# Side-chain changes in a minibinder against an IPExxxVDY family protein

The target is an IPExxxVDY family protein from Flavobacteriaceae, or possibly one domain of it: MALHKIDFDEFLDDSFGLIAIHCSLEDYRLAYLINMELDLRLKRQDLDLDYKYNAASYSIYEWVCNKEYTTWNLISNVCKREGDMLYSTGSLFENPQQTTKTFHLIPDMPKVDYFLKITSDLYHKRERLYISQLQNIPQIIACYQVDIEKIKNIDHLIF

The starting binder has 93 residues and three helices: RRRSRSSRRSRRRVARIRALRPQARRIARRATTSREVRALIREYKREIDAILGGRSLDELSRAELFQVRQVLRPLKYLRRYLQKEERRAARRQ

The two are predicted to dock like this:
Amino acid sequence: MALHKIDFDEFLDDSFGLIAIHCSLEDYRLAYLINMELDLRLKRQDLDLDYKYNAASYSIYEWVCNKEYTTWNLISNVCKREGDMLYSTGSLFENPQQTTKTFHLIPDMPKVDYFLKITSDLYHKRERLYISQLQNIPQIIACYQVDIEKIKNIDHLIF
Amino acid sequence: RRRSRSSRRSRRRVARIRALRPQARRIARRATTSREVRALIREYKREIDAILGGRSLDELSRAELFQVRQVLRPLKYLRRYLQKEERRAARRQ
Repeated sequence: MALHKIDFDEFLDDSFGLIAIHCSLEDYRLAYLINMELDLRLKRQDLDLDYKYNAASYSIYEWVCNKEYTTWNLISNVCKREGDMLYSTGSLFENPQQTTKTFHLIPDMPKVDYFLKITSDLYHKRERLYISQLQNIPQIIACYQVDIEKIKNIDHLIF
Repeated sequence: RRRSRSSRRSRRRVARIRALRPQARRIARRATTSREVRALIREYKREIDAILGGRSLDELSRAELFQVRQVLRPLKYLRRYLQKEERRAARRQ
């Protein structure tokens, strides 16, 4: 049988495109704007990453477009936790700021706020269109294609 | 504009595979170990192979392949997640 004779994990790892998004909006607001501008139906997922990943939570939105054989995911890269108050005993400057512990799903790209993952055979032909559409959203400061072969922790985006 | 018999059979297989996804997700939400999820993956693979009638991978339509991935990929993710959590728990002991 075909499914029993192949590397199951390799079979399920379809190629995908990845667009990095710099945007300070909350996840649900960005998802709404992307849905409107790109005509998508992204919905928040109850995947286990939201509550089981080292006290860090990274939201995942998903739309499975059966008609075009495309799966869309909007994924948070940043999780901020309230940190402990740190007091420096040797500092020349008063710096009583609360420390914020910031965690990244993809640590090599700490300035990226979100990734838009597009699993489709047609991504390469349409990537410029998707980037142009995202650029119509004023709240997106920057967006660009990411070469997934250069990401050391790409397995964090395979789900 | 008329759909062939081969196209109708493929669409029927696609619809049967697609229908497995909501069921698989509901059952997977109850799983608490990676072993349970591995068993689910084996069960749904067998069910999908039965729908596909022993066809080889290169005989699947694009639509069939897409639906197989939509059923099985979330289970693969859940198994992997639970394996990571189980390894973390073992290291703390």

The binder's second and third helices cover a hydrophobic stretch near the target's N-terminus, made of Leu3, Phe8, Phe11 and Leu12. Helix 3 also meets one patch around target Val64 and Tyr69 and another around target Ile158 and Phe159, while arginines on helix 1 pair with target Asp46 and Glu62.

All structures and binding effects here are predictions, obtained by evaluating computer-modelled interfaces rather than by experiment. Each step modifies the best design so far, called the reference. Target residues are labelled as such, and all others belong to the binder.

## Step 1: Y81R

Tyr81, on helix 3, only grazes target Lys52. With arginine there, the design is predicted to bind better and becomes the reference. Arg81 lies against target Tyr51 and hydrogen-bonds to the backbone of target Asp50, so its reach and donor groups probably let it use a site that tyrosine misses.

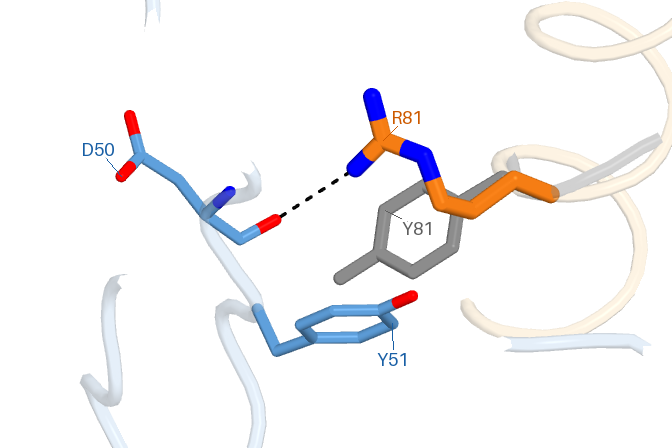
Y81R with the old binder laid onto the new pose, showing the old side chain in gray, the new one in orange, and target Asp50 and Tyr51 in blue. The close-ups each come from a single predicted structure, whose polar contacts are dashed; some don't hold up in repeat predictions, and the text doesn't count them.

## Step 2: R62W

Arg62, early in helix 3, rests against target Tyr69. Tryptophan is expected to reduce affinity, so arginine stays. The indole meets the same tyrosine without adding a partner, and giving up a positive charge may be costly against this acidic target.

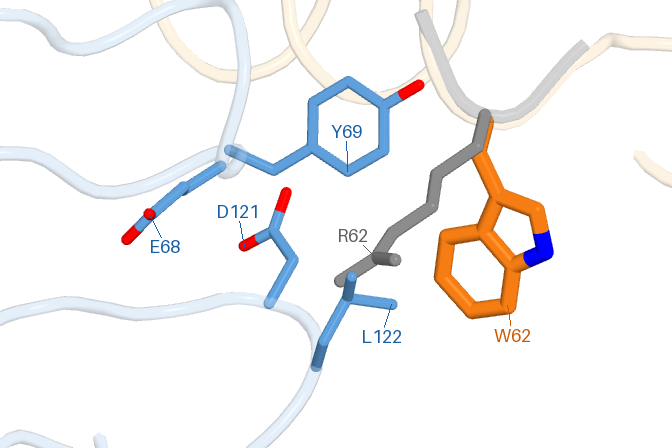
R62W beside target Glu68, Tyr69, Asp121 and Leu122.

## Step 3: F66Y and R81F

On helix 3, Phe66 nestles among target Val64, Asn66, Tyr69 and Thr70, while Arg81 engages target Asp50 and Tyr51. The double variant is far less likely to bind, by the model, and is dropped. It cannot be placed reliably on the target, so there are no new contacts to interpret. Phenylalanine cannot make Arg81's hydrogen bond, but this step does not separate the two changes.

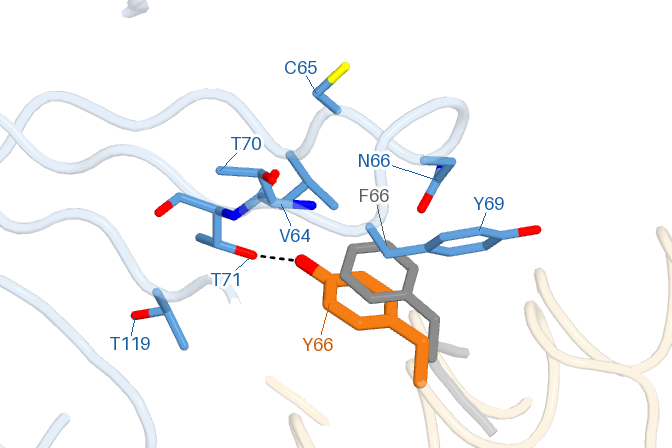
F66Y with target residues including Val64, Asn66, Tyr69 and Thr70.

## Step 4: R18A and R73Q

Arg18, on helix 1, brushes target Asn66. Arg73, on helix 3, forms a salt bridge with target Asp14 and a hydrogen bond to the backbone of target Leu12. The variant is expected to be a weaker binder, and both arginines stay.

Ala18 has no lasting contact, while Gln73 keeps the backbone bond and leans on target Leu12 but loses the salt bridge. The binder shifts, gaining contacts through Lys45 and Val68 and losing Arg69's bond to the backbone of target Phe11. The missing charge pair is a plausible cause, though either change could contribute.

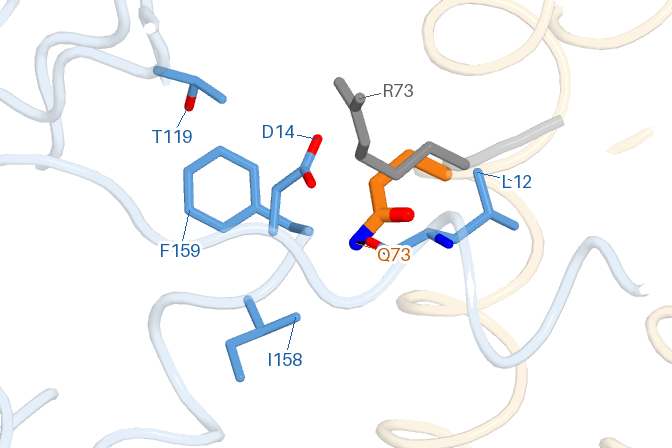
R73Q near target Leu12, Asp14, Ile158 and Phe159.

## Step 5: K84G

Lys84, late in helix 3, pairs with target Asp155. Glycine is expected to leave affinity about the same, and the reference keeps its lysine. The salt bridge disappears with nothing in its place, which suggests it contributes little, as is common for ion pairs that compete with water.

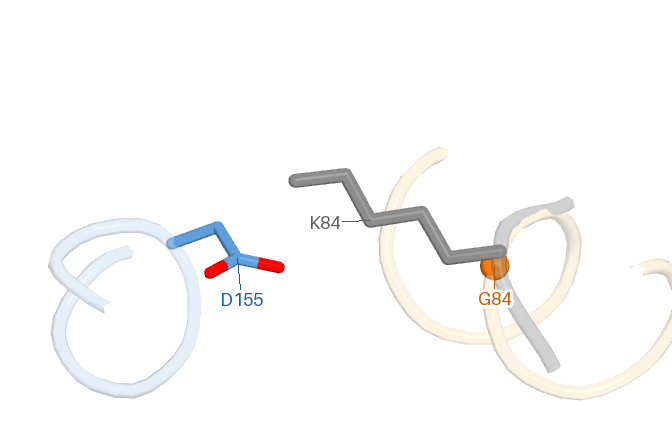
K84G opposite target Asp155.

## Step 6: R55N and R73E

Arg55, in the loop after helix 2, lightly touches target Met1 and Ala2, and Arg73 holds target Leu12 and Asp14. This pair is predicted to bind far worse and is discarded.

Asn55 skims target Ile6, while Glu73 touches target Leu12 and bonds to the backbone of target Asp13. The binder shifts toward new helix 2 contacts with target Phe8 and Asp9, but the salt bridges to target Asp13 and Asp14 are lost. Repulsion between Glu73 and those aspartates would fit the milder loss with neutral glutamine, although neither step changes position 73 alone.

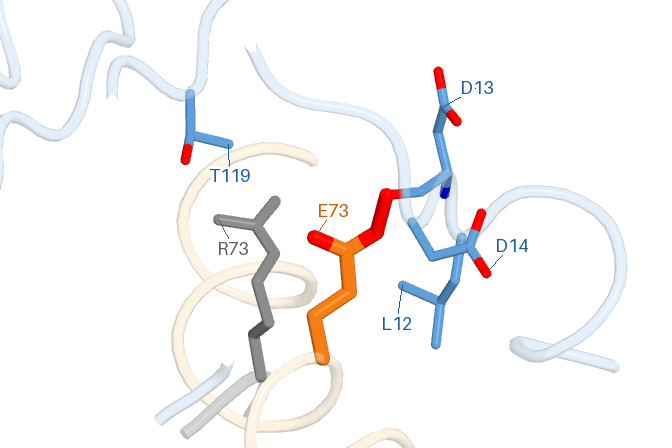
R73E alongside target Leu12, Asp13 and Asp14.

## Step 7: R18P

Arg18 sits within helix 1 and makes only glancing contact with target Asn66. Proline makes the design much less likely to bind, by the model, and is not kept. No dependable bound arrangement emerges. Proline lacks the amide hydrogen a helix needs, so damage to the fold seems a likelier cause than the lost contact.

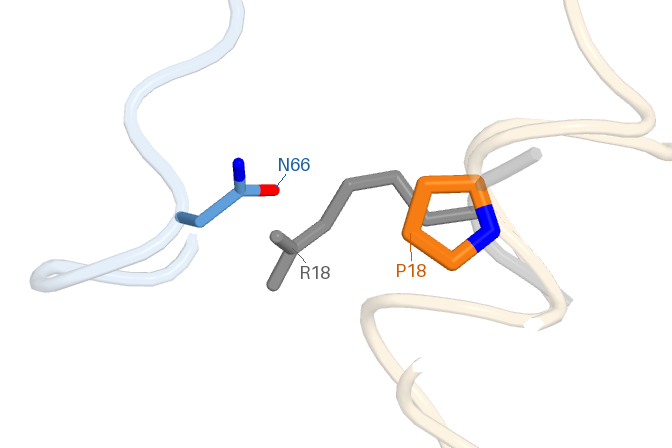
R18P near target Asn66, with the variant laid onto the earlier design's pose.

## Step 8: R69K and R79K

On helix 3, Arg69 lies across target Phe11 and Leu12 and bonds to the former's backbone, while Arg79 scarcely reaches target Asp9 in the reference. The two lysines are expected to enhance affinity, and both are carried forward.

Lys69 keeps the hydrophobic contacts and trades the backbone bond for a salt bridge with target Asp14. Lys79 has no consistent partner. The new charge pair is an appealing explanation, but the gain belongs to the two changes together.

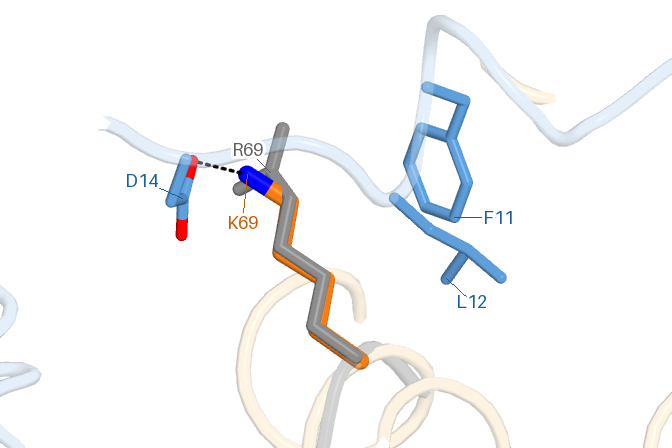
R69K with target Phe11, Leu12 and Asp14.

## Step 9: A63I and R88V

Toward opposite ends of helix 3, Ala63 touches target Tyr69 and Arg88 lies on target Tyr53. The result is expected to be a weaker binder, so the reference stands. Ile63 adds contact with target Asn66, whereas Val88 no longer reaches the target. That loss may matter, as may putting two β-branched residues into a helix.

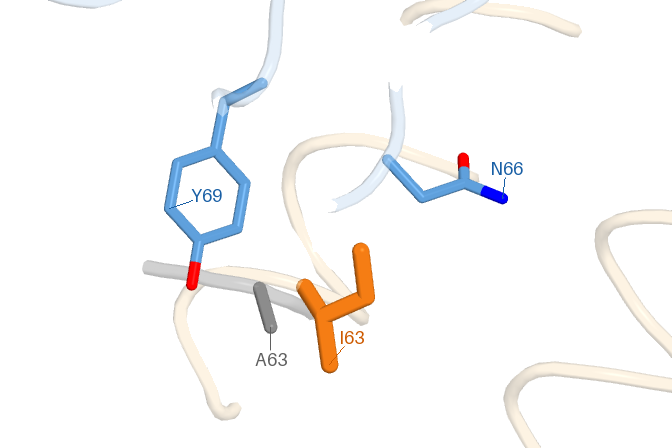
A63I next to target Asn66 and Tyr69.

## Step 10: F66Y

Phe66, in its niche among target Val64, Asn66, Tyr69 and Thr70, now changes alone. The design is predicted to bind much worse, and phenylalanine stays.

Tyr66 retains most of the packing and even hydrogen-bonds to target Thr71 and the backbone of target Thr70. Those bonds may not repay the cost of stripping water from the hydroxyl and fitting it into a snug site. This change could also account for much of the loss in step 3.

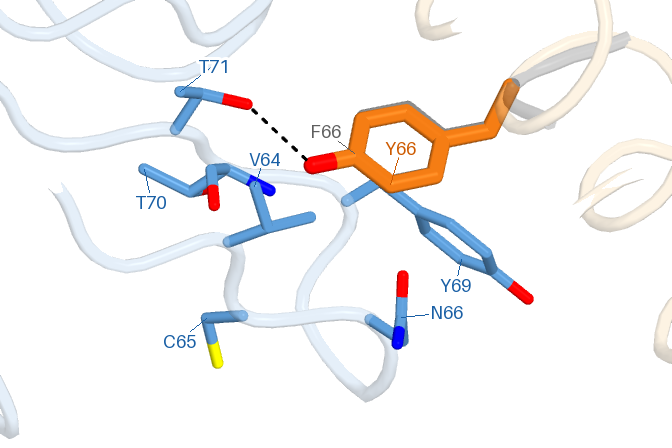
F66Y among target Val64, Asn66, Tyr69, Thr70 and Thr71.

## Step 11: Q70L and K76R

In the middle of helix 3, Gln70 touches target Val64 and hydrogen-bonds to target Thr71. Lys76 lies against target Asp9 and Leu12, bonds to the former's backbone and pairs with target Asp13. The variant is expected to be a stronger binder and becomes the reference.

Leu70 gives up the hydrogen bond but offers target Val64 a nonpolar partner. Arg76 keeps the backbone bond and bridges both target Asp9 and Asp13, probably thanks to its broad guanidinium group. Nearby, Arg73 gains contact with target Phe159, and Tyr77 with target Leu49 and Tyr51. Either change, or both, could drive the gain.

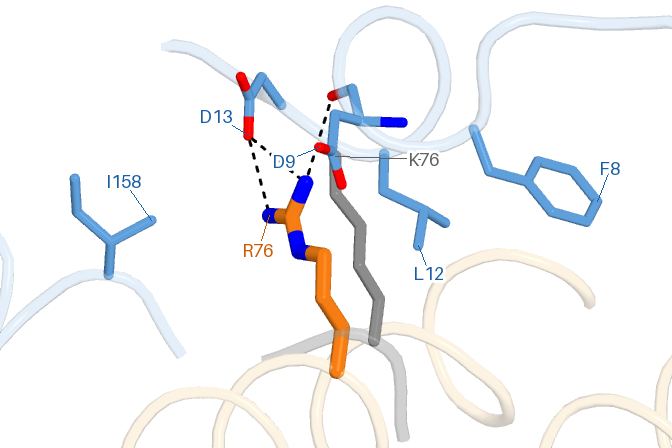
K76R with target Phe8, Asp9, Leu12 and Asp13.

## Step 12: L82Y

Leu82, on helix 3, has no persistent contact with the target. Tyrosine is expected to reduce affinity and is not adopted. It just reaches target Lys52, while Arg76 loses its salt bridge to target Asp9, and Arg29 and Asp49 lose some packing. The larger ring may disturb how the binder's helices sit together.

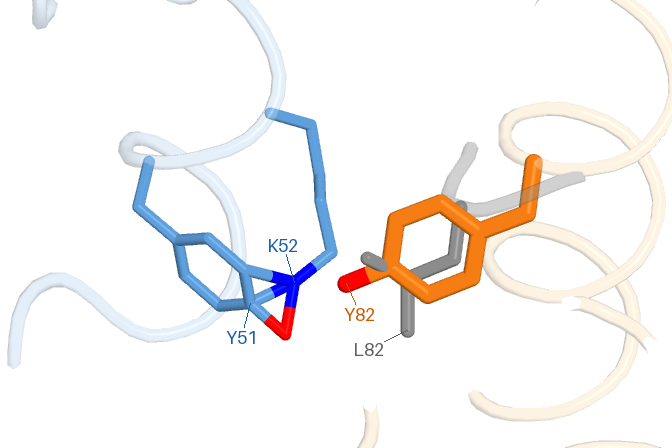
L82Y near target Tyr51 and Lys52.

## Step 13: R9E and K45R

Arg9, on helix 1, has no regular target partner, whereas Lys45, on helix 2, lies across target Leu3 and Phe8. The combination is predicted to bind far worse and is set aside.

Glu9 stays out of contact. Arg45 touches target Phe8, but target Leu3 loses its packing with positions 45, 48 and 49. Arginine may fit this hydrophobic spot poorly, though the charge reversal at position 9 could also weaken attraction to an acidic target.

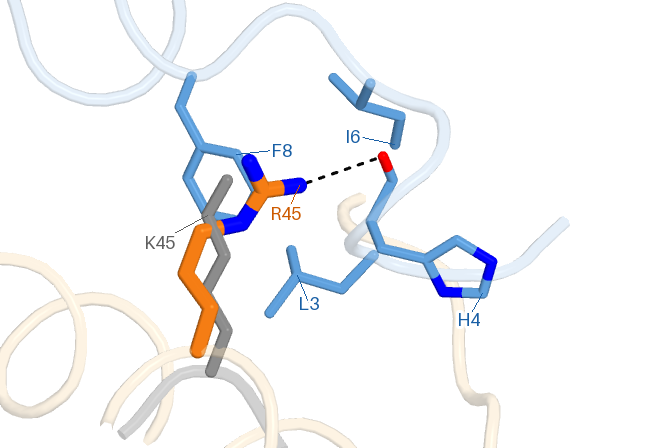
K45R beside target Leu3, His4, Ile6 and Phe8.

## Step 14: S4D and A63P

Ser4, in the binder's N-terminal loop, has no stable contact, and Ala63 meets target Tyr69. These changes are expected to reduce affinity sharply, and neither is kept. Asp4 finds no partner, Pro63 still meets the tyrosine, and Tyr77 loses its bond to the backbone of target His156. The contacts hardly explain so large a loss; proline strain in helix 3 or the added negative charge might.

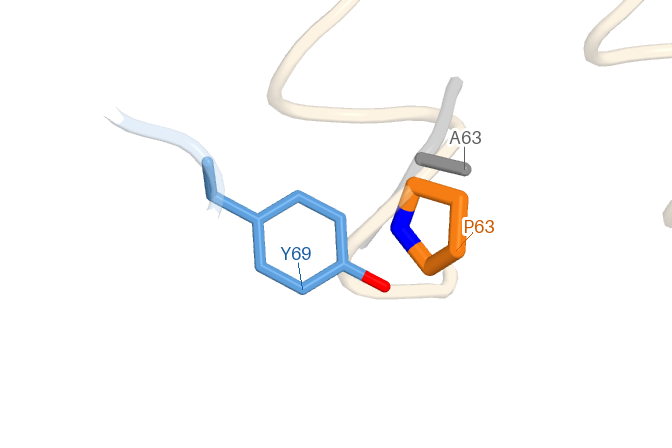
A63P against target Tyr69.

## Step 15: D49L and L52Y

On helix 2, Asp49 touches target Met1 and Leu3 and hydrogen-bonds to target His4, while Leu52 has no regular partner. The variant is far less likely to bind, by the model, so the reference is unchanged.

Neither new residue holds on to the target. The binder shifts and, despite new contacts from Pro74 and Arg76, loses the salt bridges from Arg29 to target Asp46 and from Lys69 to target Asp14. Asp49 may help anchor the target's N-terminus, or Tyr52 may crowd the bundle.

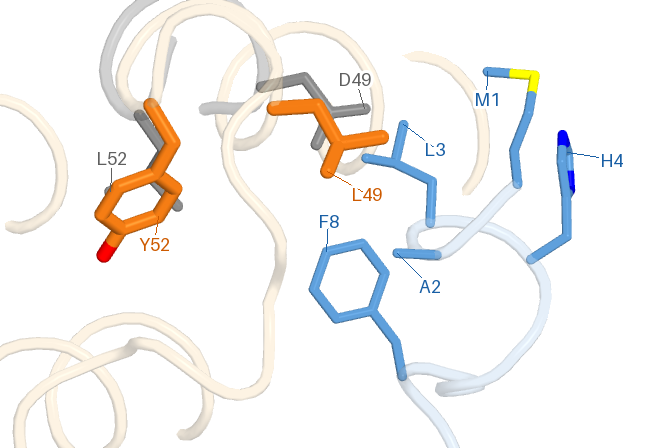
D49L and L52Y with target Met1, Leu3, His4 and Phe8.

## Step 16: R42D

Arg42, on helix 2, makes no sustained contact with the target. The aspartate variant is predicted to bind worse and is dropped. Asp42 also has no partner, yet Arg76 loses its salt bridge to target Asp9 and Tyr77 its hydrogen bond to target Tyr51. The effect appears indirect, perhaps through overall charge.

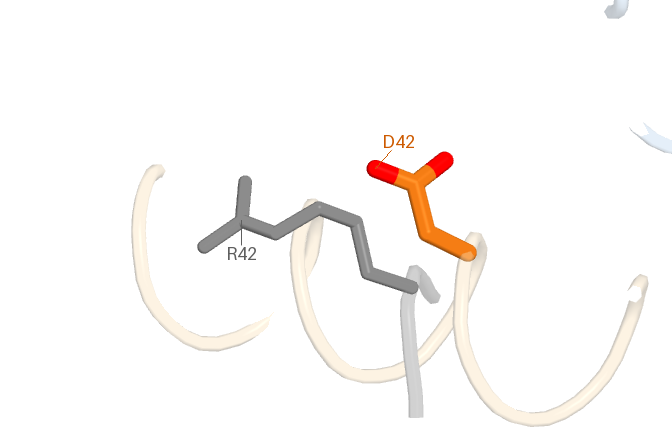
R42D, with no target residue close enough to draw.

## Step 17: L75V

Leu75 sits between interface residues on helix 3 without steadily touching the target itself. With valine, the design is expected to be a much weaker binder, so leucine stays. Val75 is likewise out of contact, but Arg73, Arg76 and Tyr77 lose polar interactions with target Leu12, Asp9 and His156, respectively. The shorter, β-branched side chain probably supports this stretch of helix less well.

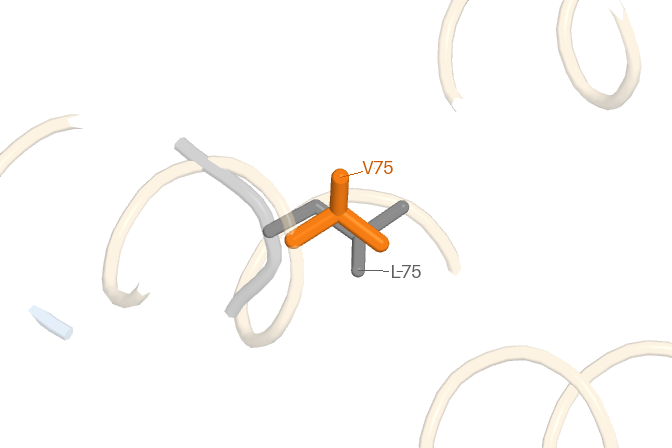
L75V, with no target residue near enough to be shown.

## The final design: R69K, Q70L, K76R, R79K and Y81R

The best design is the reference from step 11, which also carries the changes from steps 1 and 8. It is predicted to bind far better than the start, with a confidently modelled interface.

Its sequence is: RRRSRSSRRSRRRVARIRALRPQARRIARRATTSREVRALIREYKREIDAILGGRSLDELSRAELFQVKLVLRPLRYLKRRLQKEERRAARRQ

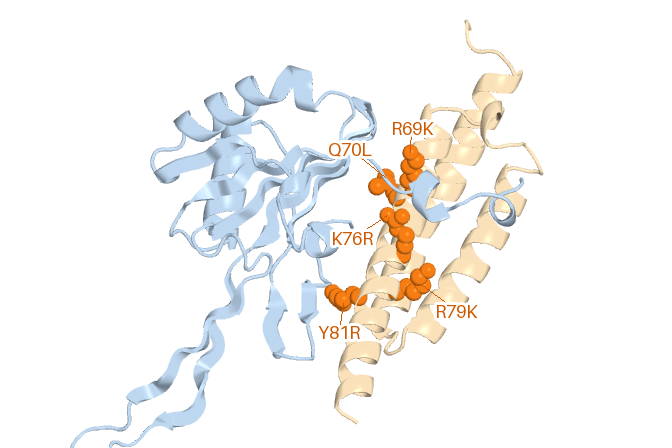
The whole final complex, with the target in pale blue, the binder in pale orange and the side chains that differ from the start as orange spheres.

## What this target wants from a binder

The predictions favor a helix 3 that combines nonpolar packing with well-placed positive charge. Phe66 and Leu70 cover the patch around target Val64, while Leu65, Val68 and Leu72 cover target Phe8, Phe11 and Leu12. Tyr77 brings an aromatic ring to the target's C-terminus. Long basic side chains suit the neighbouring aspartates, with Lys69 and Arg73 facing target Asp14, and Arg76 facing target Asp9 and Asp13. Arginine is also preferred over tyrosine at 81 and over tryptophan at 62, whereas Lys84's salt bridge looks dispensable.

The predictions also favor keeping Lys45 and Asp49 against the target's N-terminus. That evidence comes from paired changes, as it does for positions 69, 70, 73 and 76.

They disfavor a hydroxyl on the ring at 66, and designs that put proline in a helix or add acidic residues. They also favor leaving Arg42, Leu75 and Leu82 in place, since these appear to support the interface without being part of it.